# Designing a minibinder against the phage DNA encapsidation protein

The target is the phage DNA encapsidation protein.

Target sequence: MTKKEKIKYWSIYPILSKQARYNIIYGERSNGKTYGTVEYCLEEYTKNGSEFAYIRRWDEDIVGKKGESLFNAHINNGVIRRLTKGKWNYVVYKSRSYYLARIEDNDIVEIDYKPFAYAFALTQHEHYKSNSYPNIRNIIFDEFLTRGVYLPDEFVIFQNVLSTLIRLRDDVKIFMLGNTVNKFSPYIKEMGLYKMANQKQGTIDIYEYGQTGLKVAVEFATMQTKEKKSNVYFAFENPRLNMIKNGSWEIDIYPHYPKDIYEGVNPLIDVKYTFFICFEGNILQGDIIYKKVDKDDKPNPSYFLFIHPKTTPIKDNEKSLIYTQDSVPLPNYRRKITKATSNIERKIQSFFNKDKVFYSDNDTGEIMRNYLAWCKS

Starting binder, 64 residues: MRVYLRFYGFRIVLGEREDERAVLERVRRYLRERGVSEDVISHILFVVQSFLRRYGRVRVEPLD

Modelled complex:
Amino acid sequence: MTKKEKIKYWSIYPILSKQARYNIIYGERSNGKTYGTVEYCLEEYTKNGSEFAYIRRWDEDIVGKKGESLFNAHINNGVIRRLTKGKWNYVVYKSRSYYLARIEDNDIVEIDYKPFAYAFALTQHEHYKSNSYPNIRNIIFDEFLTRGVYLPDEFVIFQNVLSTLIRLRDDVKIFMLGNTVNKFSPYIKEMGLYKMANQKQGTIDIYEYGQTGLKVAVEFATMQTKEKKSNVYFAFENPRLNMIKNGSWEIDIYPHYPKDIYEGVNPLIDVKYTFFICFEGNILQGDIIYKKVDKDDKPNPSYFLFIHPKTTPIKDNEKSLIYTQDSVPLPNYRRKITKATSNIERKIQSFFNKDKVFYSDNDTGEIMRNYLAWCKS
Amino acid sequence: MRVYLRFYGFRIVLGEREDERAVLERVRRYLRERGVSEDVISHILFVVQSFLRRYGRVRVEPLD
Repeated sequence: MTKKEKIKYWSIYPILSKQARYNIIYGERSNGKTYGTVEYCLEEYTKNGSEFAYIRRWDEDIVGKKGESLFNAHINNGVIRRLTKGKWNYVVYKSRSYYLARIEDNDIVEIDYKPFAYAFALTQHEHYKSNSYPNIRNIIFDEFLTRGVYLPDEFVIFQNVLSTLIRLRDDVKIFMLGNTVNKFSPYIKEMGLYKMANQKQGTIDIYEYGQTGLKVAVEFATMQTKEKKSNVYFAFENPRLNMIKNGSWEIDIYPHYPKDIYEGVNPLIDVKYTFFICFEGNILQGDIIYKKVDKDDKPNPSYFLFIHPKTTPIKDNEKSLIYTQDSVPLPNYRRKITKATSNIERKIQSFFNKDKVFYSDNDTGEIMRNYLAWCKS
Repeated sequence: MRVYLRFYGFRIVLGEREDERAVLERVRRYLRERGVSEDVISHILFVVQSFLRRYGRVRVEPLD
């Protein structure tokens, strides 16, 4: 049984050829981004003594067994032995440092006297300021995108860690590896990486910051082989939905507007109220729809909220609420959907509390989620 | 004096707003005079620009 000839492993060399300061690689968890980047950094160490930093957000991600596991696949696949020409076959993790080692008959018989890599956590950033790492030439920030919580002022914290590791050296490469896209993350926002949301898989985009001269390369990494479809509530097939169905893409799934219900909606009769949300250059339309839905041979009337993009300018009719981040001194403008002051506003809020909100697509759901998060800040 | 950030031999302090273009050119010139490579300068300028835009009322001073 041979499946390896159909497997396309991600290669670091195309993005390296762009010679950018930052190398941002995102894609499915199983495409080998971390494995391949760590292998490259180890190869650089064996060739020229270049050490590397492994950065995580949380200290608990690099403590004990979690820190030790970084090289498990490299050990098991013989990468350590191959790159060190048989001298080493194992990695020992101690005191937040990684050492080459040799095991024989499950016993450690030799450990190198100096580390080749170091683990850092953003939550511990104040503890690194007095240290010097003159041989670190590669920096990996693994899982830099999260669906969870970012640290307060995280971009600044990350830049402080970089300044400690890099000083004024020009021989350091930065890798940032992610398994998701959220265009409202602090890294995408601060670095202006808004093309990521529409980037075609397998491509590398170059961001050049003309006023500063910085170059950033961003790769949507190629999927590894074999996606399995799953039965999830998507009305439509596309490559990103297939990645979600197979569990290979870390993204929230938002309930889509069911096609059979939508095809029965008369927008002149069934749409009871329309409002708009303007958030970070996106315009969304919210429609309150009333539709009778037969269930068990009985009418089951239901109100629901359908949220979809507005691709044309808003025609302000003074009756539709317009939620915007700016203060606008007009009676139908609001800033935060969470600050309801009228009956219609409370009705709109109630749909979110009752799980009666549906979206035209997953990107619309992401915009709405980030708007709601902004409302709570 | 309130130091907002110590960064690559600079301090960023709470103070009056400075013109962004003028700050970037001043930092660039300072670093070039000290032999810093263009790749490092570009990185430093990006971070300075991000900080100026984030906080607004700050100025950038060399540490020494």

Structures and outcomes alike were computed, not measured: each sequence change was judged by how a structure prediction model scored the resulting interface.

## F to Y at position 46

F to Y at position 46 was predicted to weaken binding to the target, so the starting design remained the reference. Binder F46, on the second helix, had packed against target residues F155, M191, Y209, T212 and L214. The model did not place Y46 reliably, so its new contacts could not be read. A likely reason is polarity: tyrosine adds a hydroxyl to a ring that had sat among mostly nonpolar side chains.

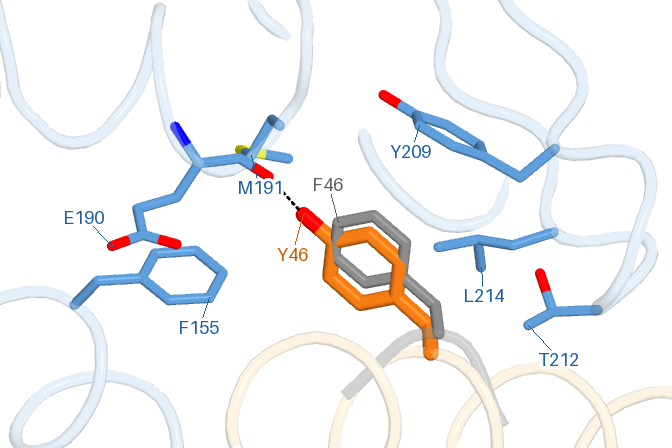
Close-up of F46Y, with the old side chain in gray, the new one in orange and target residues, including F155, M191 and L214, in blue. Throughout, dashed lines are the polar contacts of just the one model drawn; some don't hold up in repeat predictions, and the text doesn't count them.

## S to A at position 42 and F to M at position 51

With S to A at position 42 and F to M at position 51, both on helix 2, binding to the target was likely to be better, according to the prediction. This variant became the reference. The side chain of S42 had hydrogen-bonded to the backbone of target T212 and G213; A42 gave that up and packed on G213 and L214. F51 had made no steady contact with the target, whereas M51 packed on F155 and V156. The new nonpolar contacts probably outweighed the lost hydrogen bonds, but the two edits were not separated.

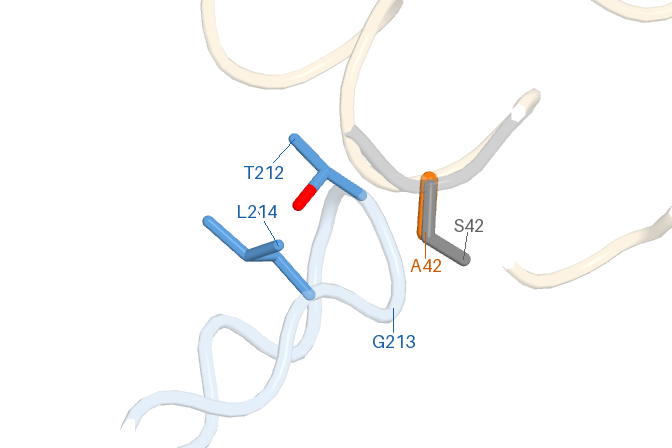
Close-up of S42A, with target residues T212, G213 and L214.

## L to Y at position 5, Y to D at position 8 and S to R at position 50

Predicted binding after L to Y at position 5, Y to D at position 8 and S to R at position 50 was stronger, and the triple variant became the reference. On the first strand, L5 had packed on target V156 and N160; Y5 packed on Q159 and N160. In the loop that follows, Y8 had touched S163, R167 and L168, and its backbone had hydrogen-bonded to S163; D8 kept only the contact with L168. On helix 2, S50 had hydrogen-bonded to E190, while R50 formed a salt bridge with E190 and also packed on F155. The backbones of binder Y4 and R6 gained hydrogen bonds to the target as well. The opposite charges of R50 and E190 offer a plausible reason for the gain, though no single edit can be credited.

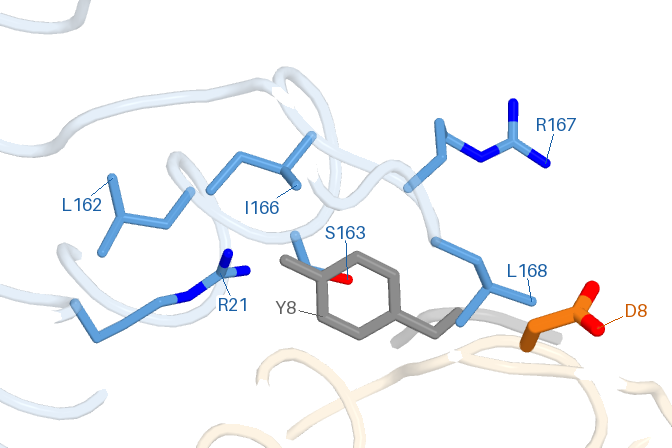
Close-up of Y8D, with target residues including S163, R167 and L168.

## E to R at position 20, F to W at position 46 and Q to S at position 49

Here E to R at position 20, F to W at position 46 and Q to S at position 49 together lowered predicted binding, and the reference was kept. E20, on helix 1, had only grazed target Q211, and R20 made no steady contact. W46 held all of F46's contacts and added Y22. Q49 had hydrogen-bonded to Q211, a bond that the shorter S49 did not make. Elsewhere, R50 lost its packing on F155 and Y5 its packing on N160. The larger ring at 46 may have disturbed its surroundings, but the three edits cannot be told apart.

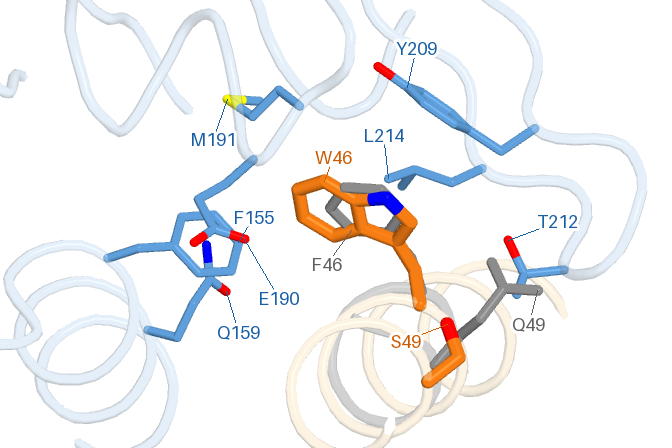
Close-up of F46W and Q49S, with target residues including F155, M191, Y209 and L214.

## L to T at position 45

L to T at position 45 was predicted to leave binding to the target essentially unchanged, so the reference stayed in place. On helix 2, L45 had packed on target T212, and T45 did the same. Binder R54 also picked up a salt bridge with D153, without a visible benefit. With a single neighbor to satisfy, this position probably asks little of its side chain.

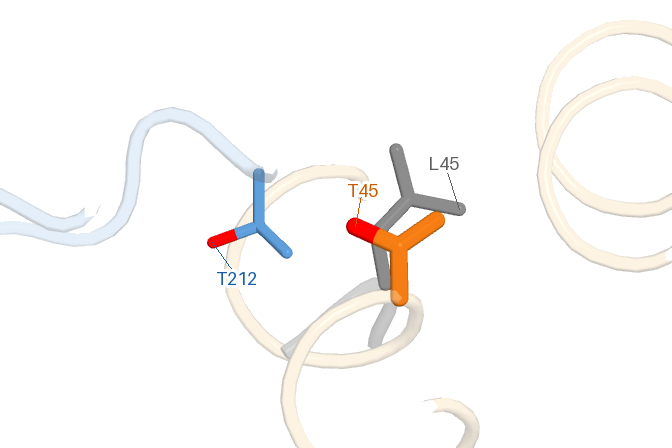
Close-up of L45T, with target residue T212.

## R to P at position 50

With R to P at position 50, binding to the target was likely to be much poorer, by the model's estimate, and the reference was retained. R50 had formed a salt bridge with target E190, hydrogen-bonded to that residue's backbone and packed on F155. The model gave no dependable placement for P50. Proline cannot supply the positive charge, and it tends to disrupt a helix, so either effect could lie behind the large loss.

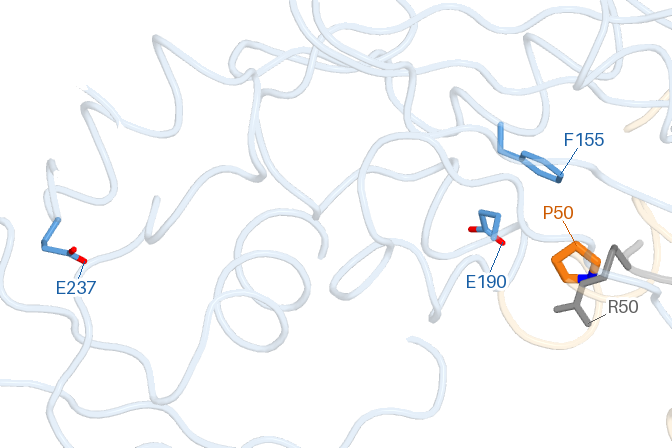
Close-up of R50P, with target residues F155, E190 and E237.

## V to S at position 36

Predicted binding after V to S at position 36 was about the same, and the reference did not change. V36, in the loop before helix 2, had packed on target L168, which the smaller, polar S36 only grazed. Meanwhile binder L31 began to pack on L168 and R54 gained a salt bridge with D153, though R50 lost its contact with F155. The contact from L31 may have made up for the one lost at 36.

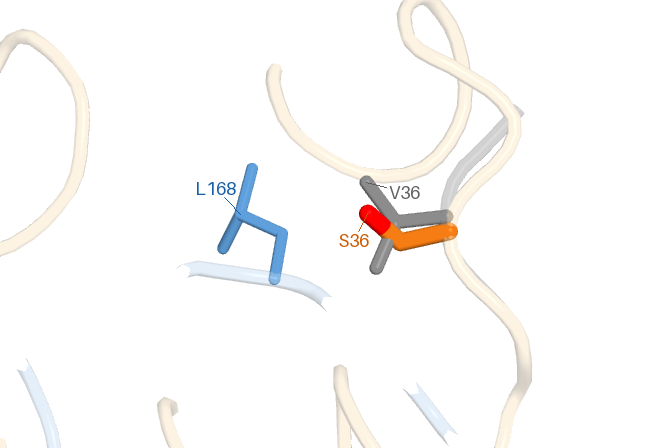
Close-up of V36S, with target residue L168.

## D to P at position 8, F to K at position 46 and Q to I at position 49

Here D to P at position 8, F to K at position 46 and Q to I at position 49 together lowered predicted binding sharply, and the reference was kept. D8 had packed on target L168, F46 on F155, M191, Y209, T212 and L214, and Q49 had hydrogen-bonded to Q211. None of the three replacements was positioned with confidence. Putting a charged lysine among the largely nonpolar neighbors of position 46 is a reasonable suspect, but the other two edits may have contributed.

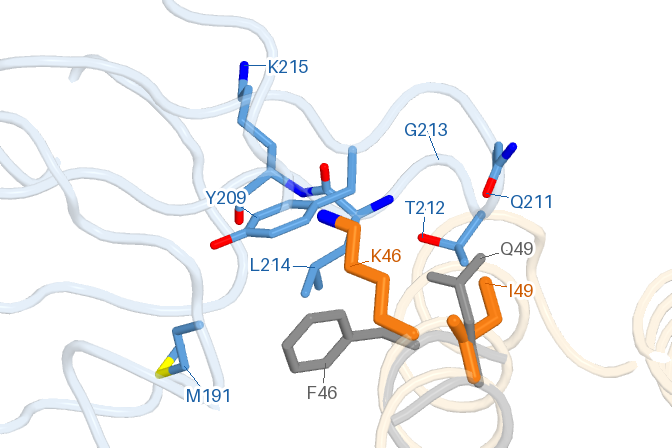
Close-up of F46K and Q49I, laid onto the earlier design's pose, with target residues including M191, Y209, Q211 and L214.

## F to L at position 7

F to L at position 7 was predicted to strengthen binding to the target, and this variant became the reference. The residue lies on strand 1, where both F7 and L7 made only slight contact with target S163. Nearby, binder D8 gained a salt bridge with R167, a pairing of opposite charges, while R6 came close to K129, which carries the same charge. The edited residue's own contacts do not explain the gain; the new salt bridge may be part of it.

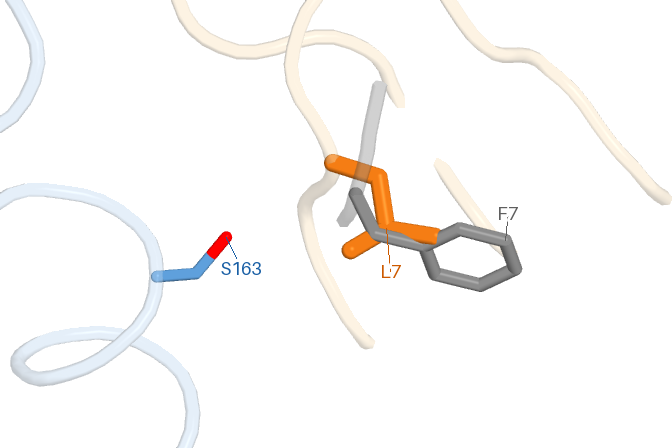
Close-up of F7L, with target residue S163.

## E to P at position 20

With E to P at position 20, binding to the target was likely to be poorer, on the model's reading, and the reference stood. E20 had barely met target Q211, and P20 had no steady contact, so little was lost at the interface itself. The cause may lie within the binder, since proline tends to disrupt helices and position 20 is on helix 1.

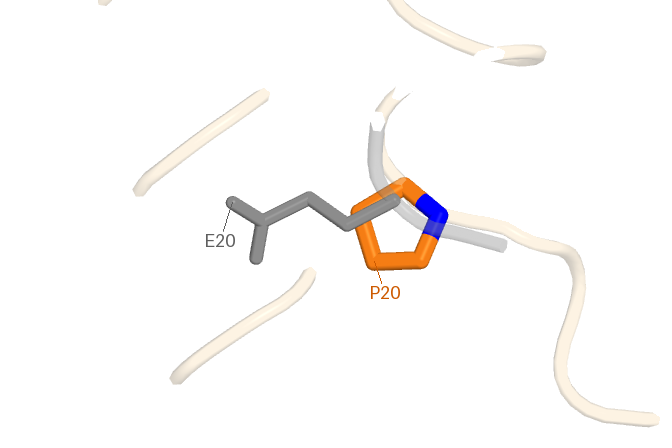
Close-up of E20P, with the old binder laid onto the new pose and no target residue near enough to be drawn.

## Y to W at position 5 and R to Y at position 6

Predicted binding after Y to W at position 5 and R to Y at position 6 was weaker, and the reference was kept. On strand 1, Y5 had packed on target Q159. W5 packed on Q159 and N160, and its side chain hydrogen-bonded to S163 and to the backbone of Q159. R6 had packed on N160 and sat near the like-charged K129; Y6 packed on K129 instead, and its backbone kept the hydrogen bonds to N160 and S163. The contacts look no poorer than before, so they do not explain the result.

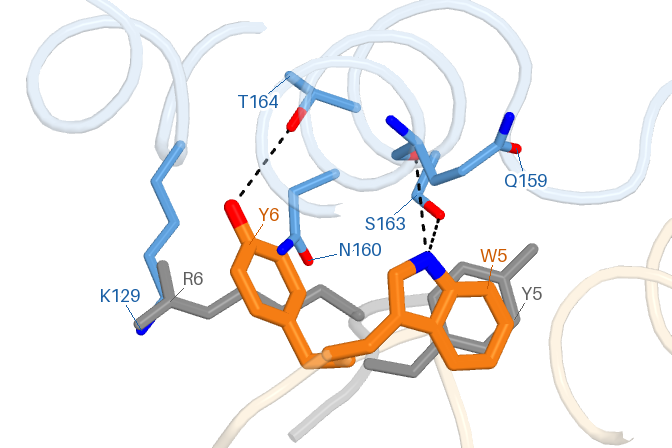
Close-up of Y5W and R6Y, with target residues including K129, Q159, N160 and S163.

## V to N at position 47 and Y to D at position 55

Here V to N at position 47 and Y to D at position 55, both on helix 2, together lowered predicted binding by a wide margin. The reference was unchanged. V47 had packed on target Q159, and N47 both packed on it and hydrogen-bonded to it. Y55 had hydrogen-bonded to D153 and packed on D153 and V156, all of which D55 lost. Aspartate is smaller than tyrosine and shares the negative charge of D153, which makes position 55 the likelier source of the loss, though the pair was not split.

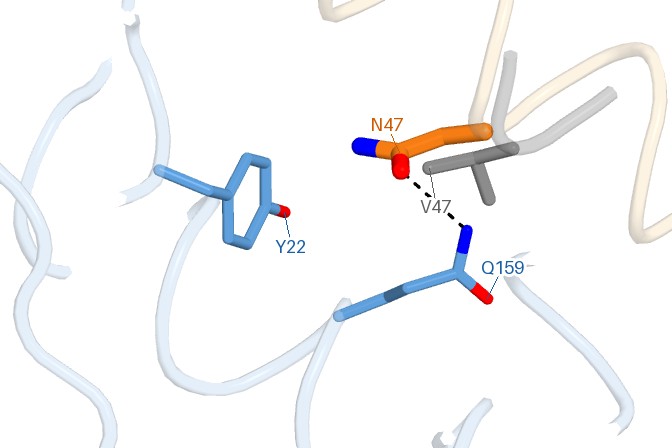
Close-up of V47N, with target residues Y22 and Q159.

## V to K at position 3

V to K at position 3 was predicted to weaken binding to the target severely, so the reference held. V3, in the loop at the start of the chain, had packed on target D153 and V156. K3 formed a salt bridge with D153 but no longer packed on V156. The new charge pair evidently did not compensate in the model, perhaps because a nonpolar contact had been given up.

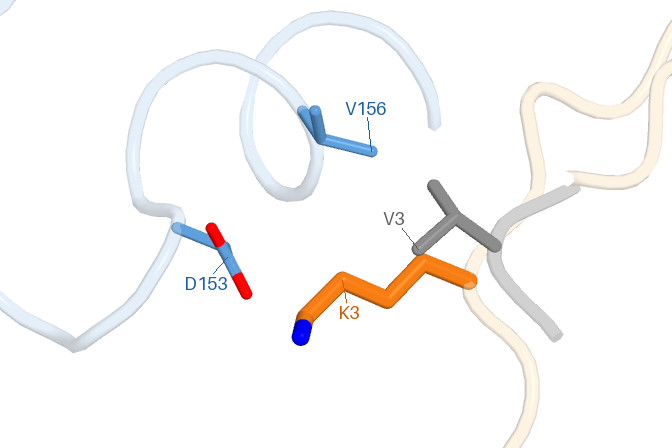
Close-up of V3K, with target residues D153 and V156.

## R to S at position 6 and Y to E at position 55

With R to S at position 6 and Y to E at position 55, binding to the target was likely to be far poorer, as predicted, and the reference was kept. The backbone of residue 6 hydrogen-bonded to target N160 and S163 before and after, but S6 lost the packing on N160. E55 lost Y55's hydrogen bond to D153 and its packing on D153 and V156. As with aspartate at 55, a negative charge facing D153 is a plausible cause, but the edit at 6 may share the blame.

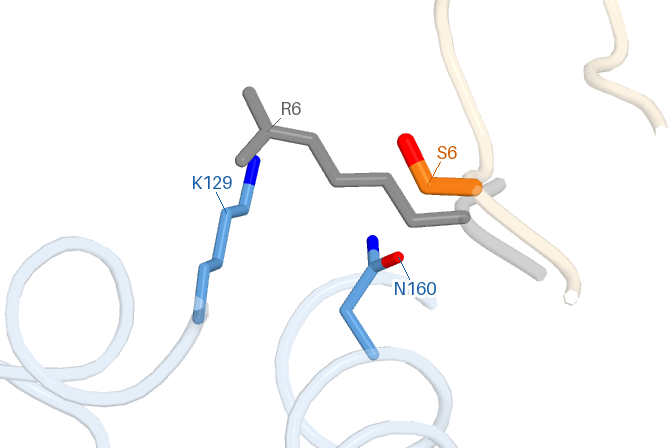
Close-up of R6S, with target residues K129 and N160.

## The best design

The best design was the variant with L at position 7, which also carried Y5, D8, A42, R50 and M51. It was predicted to bind far better than the starting design.

Best design: MRVYYRLDGFRIVLGEREDERAVLERVRRYLRERGVSEDVIAHILFVVQRMLRRYGRVRVEPLD

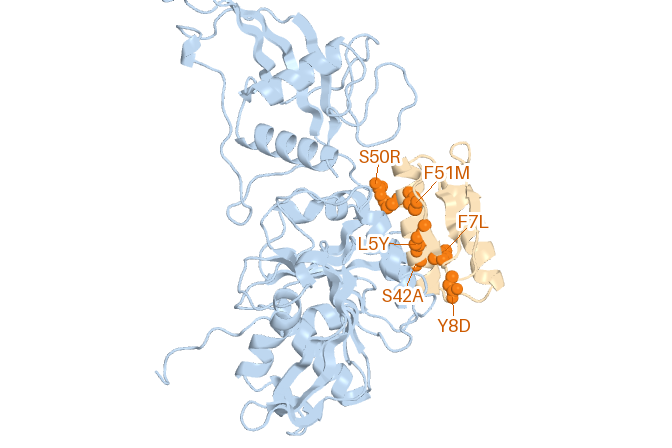
The whole complex, with the target in pale blue, the binder in pale orange and the side chains that differ from the start as orange spheres.

## What this target wants from a binder

The predictions favor a binder whose second helix carries most of the interface, supported by its first strand and nearby loops. At its center, position 46 favored phenylalanine: tyrosine alone did worse, and tryptophan and lysine failed in combinations. Position 3 wanted a nonpolar side chain such as valine, even with D153 within reach of a lysine.

Around these, charge and polarity had to match the target. Position 50 suited arginine, facing E190, and position 8 suited aspartate, near R167, although both arrived in a combination. Position 55 appeared to need tyrosine, since both acidic replacements came with large losses, each alongside another edit. A small residue at 42 and methionine at 51 were favored as a pair, and leucine was favored at 7 on its own.

Positions 36 and 45 tolerated a change to a small polar residue, which leaves them free for other needs. What the predictions advise against is proline within the helices, as at 20 and 50, and acidic groups near D153. They also caution that an added contact, such as the salt bridge from K3, need not mean a better predicted binder.